Nanobody mutations against a Clostridiaceae transcriptional repressor

The target is a transcriptional repressor from a Clostridiaceae bacterium, possibly a single domain of it: MNIRRQASFAKLLQRHGLKVTGIRLAILDYLSETEDHPSSETIYRTLMEQGIHCVPASIYNNVNVLKEKGVLKDLHLGDTEIRYDAMLEPHSHFYCKKCRRVWNTSIQPPVLEEKILPGFQVDDSELIYHGICSDCLFIEGN

The starting binder is a nanobody, numbered sequentially along its chain: DVQLQASGGGSVQAGGSLRLSCVASQNLSTFSSLGWYRQVPGSQRERVALILGDRTKEAGSVEGRFTISRDNAKNSIYLQMNNLKPEDSAVYYCRADLYDEYWGQGTQVTVSS

A model of the two together, with the target as the first chain:
């Protein structure tokens, strides 16, 4: 874990009214280094492999708190697992229904003008492309 | 940080064989896919072979002549190239995909007629 990044994440947690803990710093450090959109289970296994010992419930609870405070976002891909993304800047995703991998794309979701849903409070938006990735097309004989 | 080191290229006569090797700095089982690509100057890289999970596939243009394999104990990916043709001349790159894609530095294969 990069010490300079640790200090940066500590400030981020404090700005969002969150207690700075080793587990929260480790979760943020992992998510900041990857474009992998991991589930809570994947986060747990990765941290355990890095020597950060915890119970799975601790990861689940901390990820939920980080999501609730707006430090990360969840992705609803239509499968049984919720994935998490620490990139809060507008972007979109591609989901492969064969291998279940997720990619970031550079396409940004359209800005919703007030006149389209007047009087509505829009809290979030997402753009997800579903399909079959080039690896899966290749391996299947295409 | 993942490092891939490619080797095994060289010059051969048409009909010859070469074996390319690519050593990864971490366990191969952590990657979602592994592969070999090639590039001729002025063209896009093209996929030559892929390992995806426990399945392998080679491109139709090299089917029956090239075989991708791996050795997990050595963290190594191989491309066995048999019956080489002049059109196989290219820089060959290994690729591993975890949560980002990683590329080897490339190894030149030159097949003379």
């Amino acid at each position: 874990m990069n010490i300079r990044r640790q200090a940066s994440f500590a400030k981020l947690l404090q700005r969002h009214g969150l207690k700075v803990t080793g587990i929260r710093l480790a979760i943020l450090d992992y998510l900041s280094e990857t474009e992998d959109h991991p589930s809570s289970e994947t986060i747990y296994r990765t941290l355990m492999e890095q020597g950060i010992h915890c119970v799975p419930a601790s990861i689940y609870n901390n990820v939920n708190v980080l999501k609730e405070k707006g430090v990360l976002k969840d992705l609803h891909l239509g499968d049984t697992e919720i994935r998490y993304d620490a990139m809060l800047e507008p972007h979109s995703h591609f989901y492969c229904k064969k291998c279940r991998r997720v990619w970031n794309t550079s396409i940004q979701p359209p800005v919703l003008e007030e006149k389209i849903l007047p009087g509505f409070q829009v809290d979030d938006s997402e753009l997800i492309y579903h399909g079959i990735c080039s690896d899966c097309l290749f391996i299947e004989g295409n | 940080d993942v490092q891939l080191q490619a080797s095994g290229g060289g010059s051969v006569q048409a009909g010859g064989s070469l074996r390319l090797s690519c050593v990864a700095s971490q366990n191969l089982s952590t990657f979602s896919s592994l592969g070999w690509y090639r590039q001729v100057p002025g063209s896009q890289r093209e996929r030559v072979a892929l390992i995806l999970g426990d399945r392998t596939k080679e491109a139709g243009s090299v089917e029956g002549r090239f075989t991708i394999s791996r050795d997990n104990a050595k963290n190594s990916i191989y491309l066995q190239m048999n019956n080489l043709k002049p059109e196989d001349s290219a820089v060959y790159y290994c690729r591993a995909d975890l949560y980002d894609e990683y590329w080897g530095q490339g190894t030149q294969v030159t097949v003379s007629s």

All structures and outcomes here are computed predictions, and none has been measured experimentally.

Round 1. S32N changes a CDR1 serine that rests against the target's Arg101. The variant's predicted affinity is maintained, so the starting nanobody remains the working design. Asn32 lies against the same arginine, and the binder's Arg55 gains a hydrogen bond to the backbone of target Ile139. The two small polar residues appear interchangeable here.

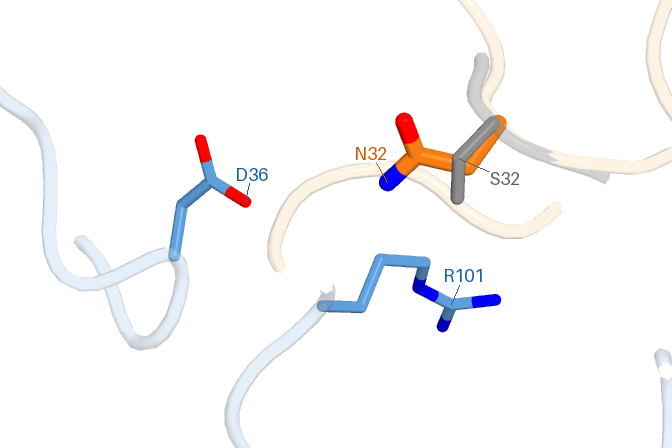
S32N near target Asp36 and Arg101, with the old side chain gray, the new one orange and target residues blue. Only one of the repeated predictions is pictured each time, with dashes for its possible hydrogen bonds; the text counts only contacts that most of the models share.

Round 2. R55Y and E58D both fall in CDR2. Arg55 packs against the target's Ile139 and forms a salt bridge with its Glu140, while Glu58 only grazes its Phe138. The pair is classed as affinity-reducing in the prediction and is dropped. No reliable pose emerges. Losing the salt bridge is a plausible cost, but the two mutations cannot be separated.

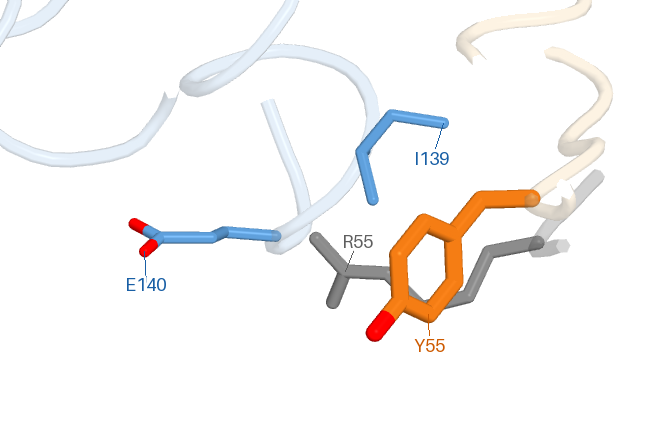
R55Y beside target Ile139 and Glu140.

Round 3. R55Y, K57Y and E58Y put tyrosines at the same two positions and at Lys57, which lies across the target's Phe138 and Ile139. With these mutations, the complex is expected to be less stable, and the working design stands. The binder cannot be placed with confidence. Aromatic rings might seem suited to a hydrophobic patch, but they may fit it less easily than the flexible, charged side chains they replace.

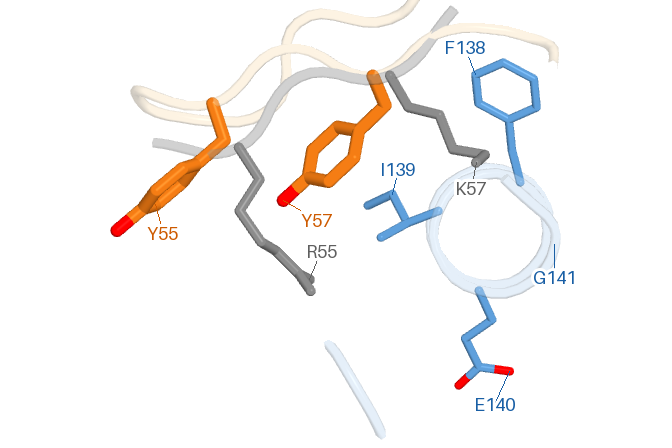
K57Y and R55Y with target Phe138, Ile139, Glu140 and Gly141.

Round 4. L50V shortens a CDR2 leucine that contacts Asp135, Phe138 and Ile139 on a target helix. Computed against the working design, the outcome is negative for binding, and leucine stays. The pose is uncertain. Valine is also hydrophobic, so the likely problem is shape: a shorter side chain, branched near the backbone, may not reach the helix.

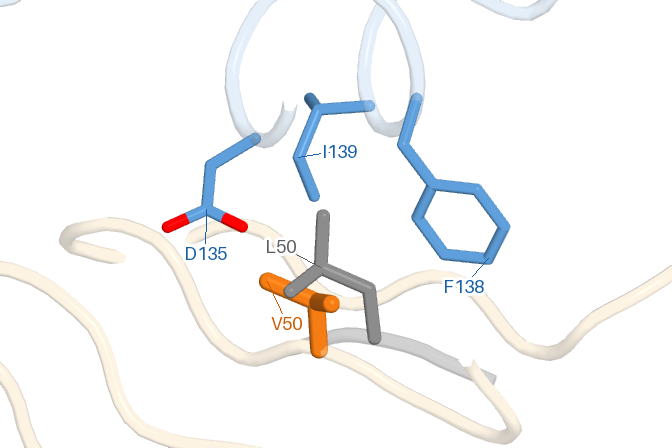
L50V facing target Asp135, Phe138 and Ile139.

Round 5. L52K replaces a CDR2 leucine touching target Asp135, Cys136 and Ile139, and D100E lengthens a CDR3 aspartate close to the like-charged target Glu35. The predicted verdict on binding is steady, and neither is adopted. Lys52 meets the target's Cys99, Asp135 and Cys136, its long hydrocarbon stem perhaps standing in for leucine. Glu100 leaves the apparent repulsion unresolved.

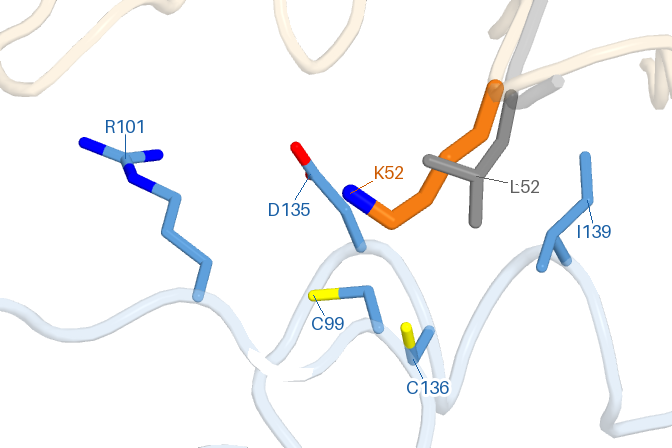
L52K among target Cys99, Arg101, Asp135, Cys136 and Ile139.

Round 6. R55H alters only the arginine that contacts target Ile139 and Glu140. The modified binder's predicted affinity falls, so Arg55 is retained. There is no dependable pose to inspect. Histidine is shorter and mostly uncharged, which suggests that arginine's reach or charge matters at this stage of the design.

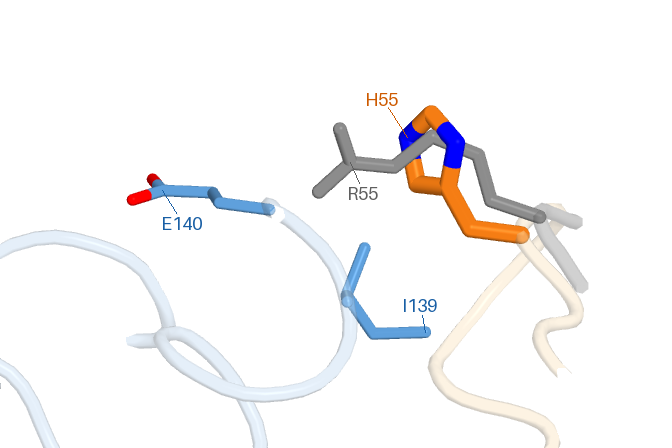
R55H next to target Ile139 and Glu140.

Round 7. T30S in CDR1 and L98G in CDR3 change residues with no consistent target contact. The variant's predicted affinity increases, and it becomes the working design. Neither new residue makes a steady contact, so the interface does not explain the gain. Glycine might let CDR3 bend more favorably, but neither mutation is tested alone.

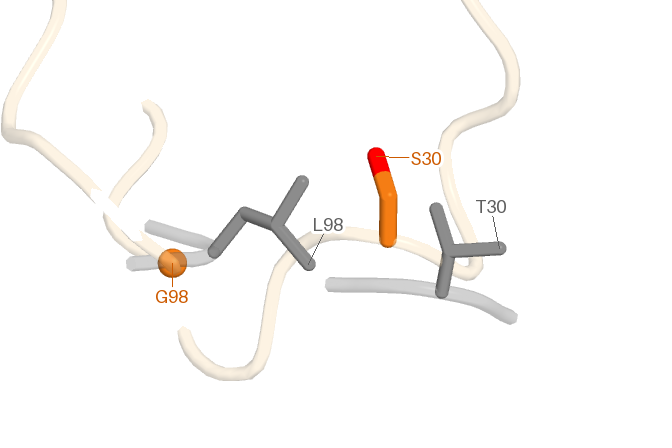
L98G and T30S, with no target residue close enough to be drawn.

Round 8. L52Y, R55M and T56Y rework CDR2. Leu52 touches target Asp135, Cys136 and Ile139, Arg55 contacts Ile139 and Glu140, and Thr56 just brushes Ile139. The prediction classes this set as strongly affinity-reducing, and it is discarded. The model finds no convincing placement. Added bulk and the loss of a charged partner for target Glu140 may both contribute.

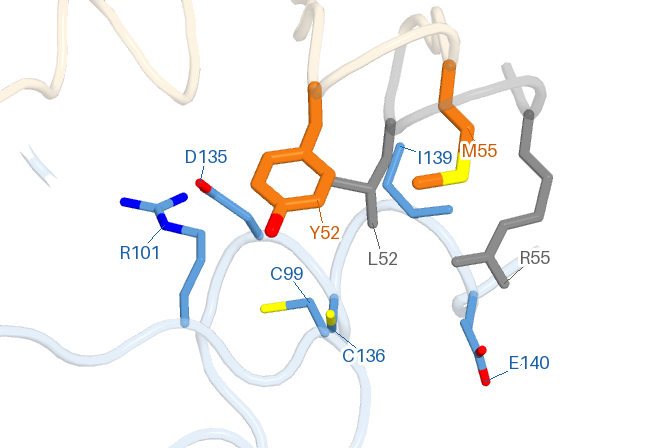
L52Y and R55M near target Asp135, Cys136, Ile139 and Glu140.

Round 9. Y99H and D100M change CDR3, where Tyr99 now rests on target Asp36 and Asp100 lies against target Glu35. With both mutations, the complex should be about as stable as before by prediction, and the working design is unchanged. His99 contacts the target's Tyr30 and Thr34 and forms a backbone-to-backbone hydrogen bond with its Glu35. Met100 removes the like charge but scarcely reaches the target. The new contacts may simply balance the old.

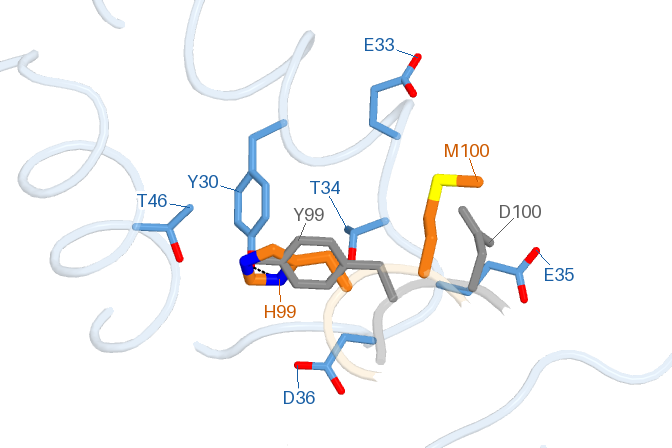
Y99H and D100M by target Tyr30, Glu33, Thr34, Glu35 and Asp36.

Round 10. L52N makes the leucine on the target's Asp135 helix polar, and Y99G removes the ring that touches target Asp36. Relative to the working design, the computed outcome is negative for binding, and the pair is set aside. No trustworthy pose results. Each mutation gives up packing surface, so either could be responsible.

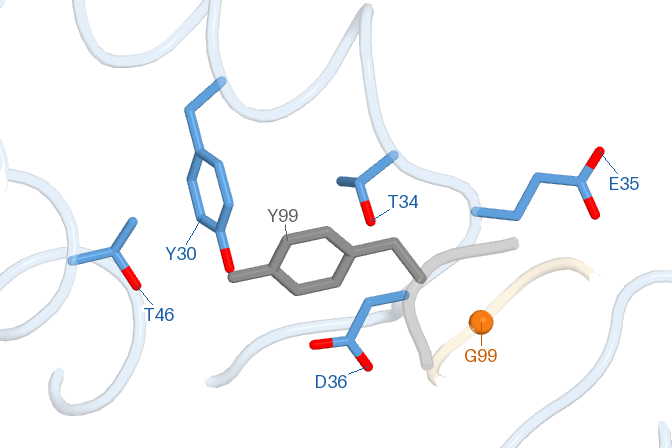
Y99G near target Thr34, Glu35 and Asp36, with the variant superposed on the earlier design's pose.

Round 11. L50G and L52R replace the CDR2 leucines that together cover target Asp135, Cys136, Phe138 and Ile139. The predicted verdict is greatly worsened binding, and both leucines stay. The binder's position is unresolved. Given rounds 4 and 5, removing the side chain at position 50 is the likelier cause, although Arg52 may also fit poorly near target Arg101.

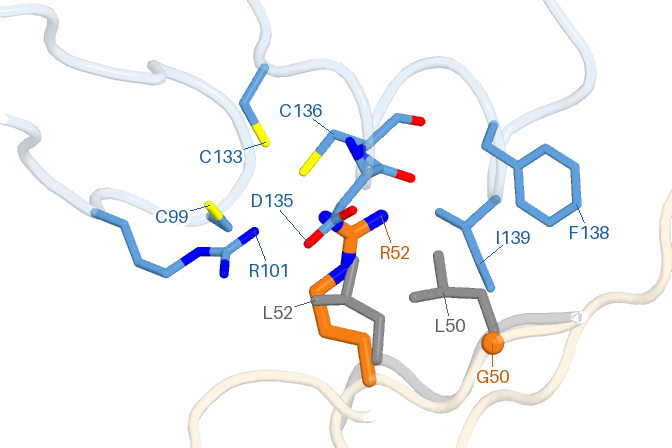
L52R and L50G by target Arg101, Asp135, Phe138 and Ile139, with the variant superposed on the earlier design's pose.

Round 12. S32E, D97S and Y99R come together. Ser32 touches target Arg101, and Tyr99 touches target Asp36. Asp97 forms a salt bridge with that arginine but also lies near the target's negative Asp135. The binder's predicted affinity rises, giving a new working design. Glu32 still contacts target Arg101, while Ser97 hydrogen-bonds to Arg101 and Trp103 on the target strand. Arg99 packs against target Glu35 and His37, bonds to the backbone of Thr34, and makes backbone-to-backbone bonds with Glu35 and Asn104. The binder's Phe31 and Tyr102 also reach Glu35. A positive side chain in this acidic loop and relief of repulsion at position 97 could both help, though no mutation can be credited alone.

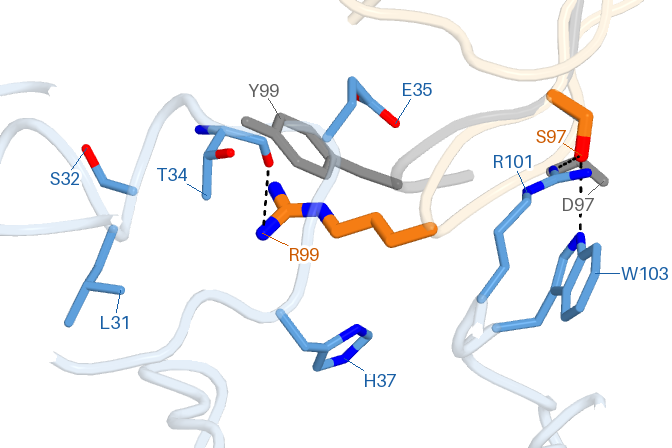
Y99R and D97S with target Thr34, Glu35, His37, Arg101 and Trp103, with the old binder superposed on the new pose.

Round 13. D100N swaps the aspartate near target Glu35 for a neutral residue of similar shape. The variant's predicted affinity increases, and the mutation is carried forward. Asn100 only lightly touches target Glu35 and Asn104. The binder's Glu101 now packs against and hydrogen-bonds to target Trp103, while its Leu52 loses contact with target Cys136. Removing repulsion probably helps CDR3 settle. Since Met100 brings no net gain in round 9, asparagine's shape or the surrounding residues may matter too.

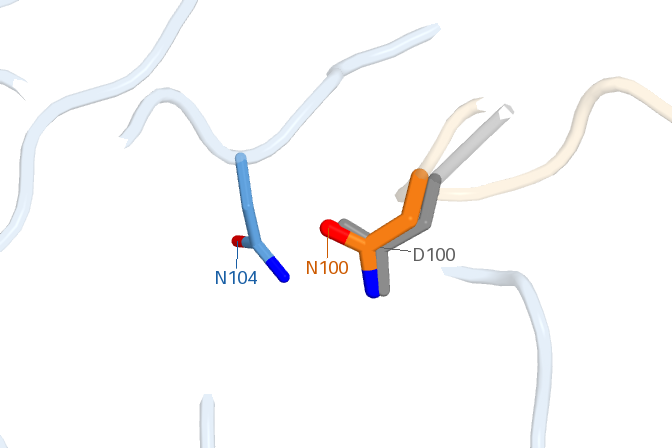
D100N beside target Asn104.

Round 14. E32K reverses the charge of the residue lying against target Arg101, and L52I reshapes the leucine touching target Asp135 and Ile139. The pair is classed as affinity-enhancing in the prediction and joins the working design. Lys32 keeps the Arg101 contact and also reaches target Asp36, while Ile52 touches only Ile139. The backbone hydrogen bond from binder Gly98 moves from target Trp103 to Arg101. Lysine may suit the acidic loop, but its effect is not separated from that of isoleucine.

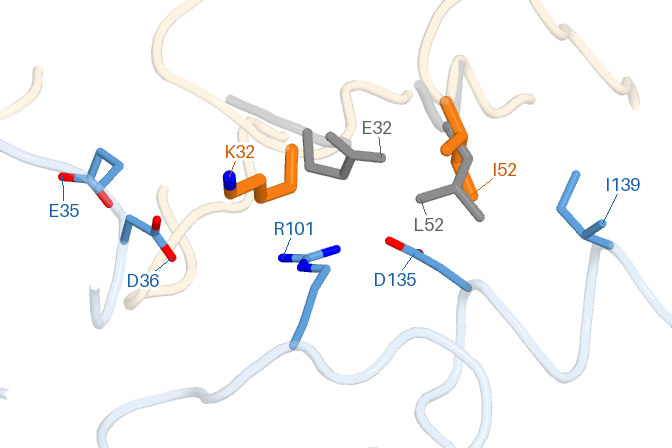
L52I and E32K with target Glu35, Asp36, Arg101, Asp135 and Ile139.

Round 15. R99Y restores the starting tyrosine. Arg99 by now hydrogen-bonds to the backbone of target Leu31, Ser32 and Thr34, alongside its contacts with Glu35, His37 and Asn104. With this mutation, the complex is expected to be far less stable, so arginine stays. No credible pose is found. Arginine's positive tip probably suits the backbone carbonyls where the target helix ends, an arrangement tyrosine cannot copy.

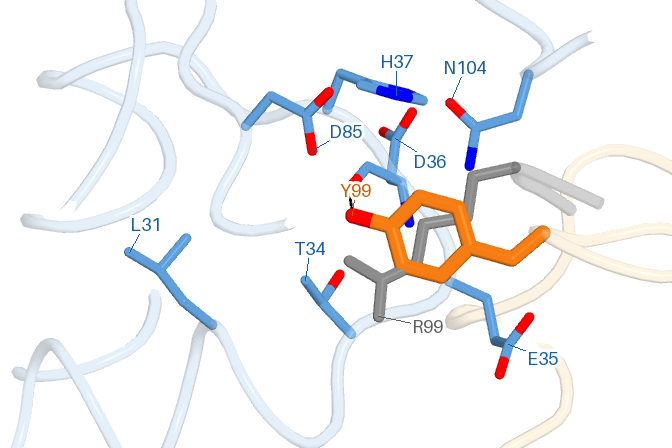
R99Y amid target Leu31, Thr34, Glu35, His37 and Asn104.

Round 16. R99Y replaces the same arginine, and E101L replaces the CDR3 glutamate bonded to target Trp103. Computed against the working design, the outcome is strongly negative for binding, and neither is kept. Tyr99 fits against the target loop and retains backbone bonds to Glu35 and Asn104, but lacks arginine's bonds to the helix end. Leu101 hardly meets Trp103. Hydrogen bonds from binder Ser97 to target Arg101 and from binder Asn100 to target Asn104 also disappear, suggesting a wider loosening of CDR3.

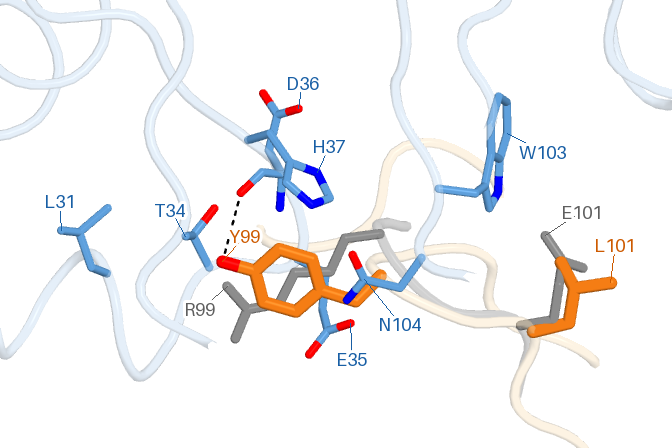
R99Y and E101L near target Thr34, Glu35, His37, Trp103 and Asn104.

Round 17. R55Y accompanies R99Y. Arg55 now only skims target Ile139, while Arg99 holds the target's helix end and acidic loop. The predicted verdict on binding is steady, and the working design is retained. Tyr55 packs against Ile139. Tyr99 keeps its backbone bonds, reaches target Arg4 and Met87, and hydrogen-bonds to target Asp85. The binder's Gln26 and Lys32 gain hydrogen bonds, while its Ile52 leaves Ile139. A shifted fit may compensate for the missing arginines, although the contacts do not show why R55Y would permit it.

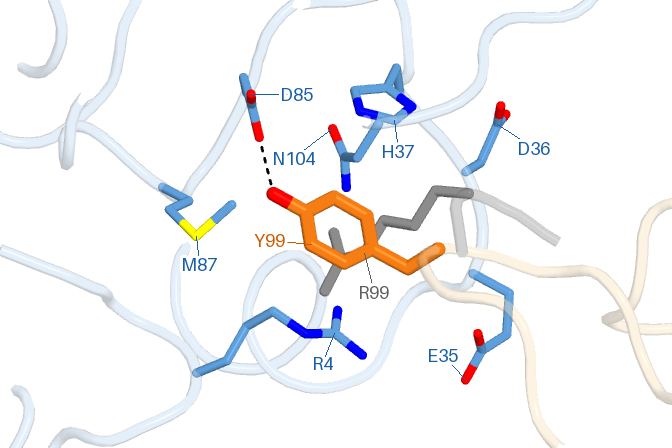
R99Y with target Arg4, Glu35, His37, Asp85, Met87 and Asn104.

The best design is the one from round 14, carrying T30S, S32K, L52I, D97S, L98G, Y99R and D100N relative to the start. It is predicted to bind far better than the starting nanobody, with moderate confidence in the modelled interface.

Its sequence is: DVQLQASGGGSVQAGGSLRLSCVASQNLSSFKSLGWYRQVPGSQRERVALIIGDRTKEAGSVEGRFTISRDNAKNSIYLQMNNLKPEDSAVYYCRASGRNEYWGQGTQVTVSS

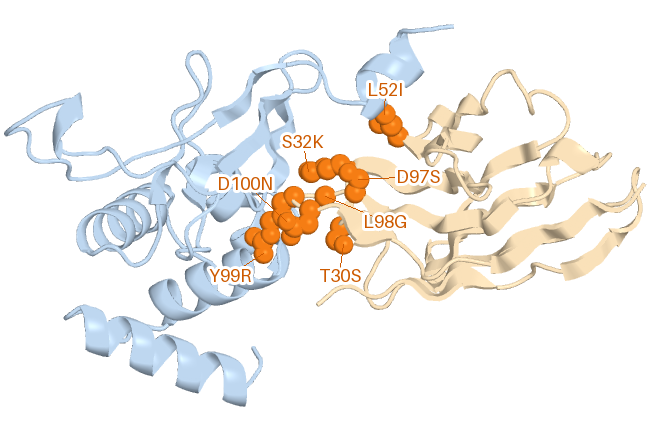
The final complex, with the target pale blue, the binder pale orange and side chains that differ from the start as orange spheres.

The predictions favor a binder that engages three parts of this target. On the helix bearing Asp135, Phe138 and Ile139, they favor leucine at binder position 50, supported by an aliphatic residue at 52 and the long side chain of Lys57. The binder's Ser33, Arg47 and Arg95 supply polar and positive partners for target Asp135, although these positions are never varied. Along the target strand from Arg101 to Asn104, the favored CDR3 offers hydrogen bonds through Ser97, the Gly98 backbone, a neutral Asn100 and Glu101. At the target loop bearing Glu35 and Asp36, the predictions favor arginine at binder position 99, with lysine at the more tolerant position 32 and the rings of binder Phe31 and Tyr102 against Glu35.

The predictions argue against shrinking binder position 50, loading CDR2 with several aromatic residues, or leaving an acid at position 100 beside target Glu35. They also discourage replacing binder Arg55 while it pairs with target Glu140, and replacing Arg99 once the surrounding loop is built around it, where tyrosine breaks even only in combination with Tyr55.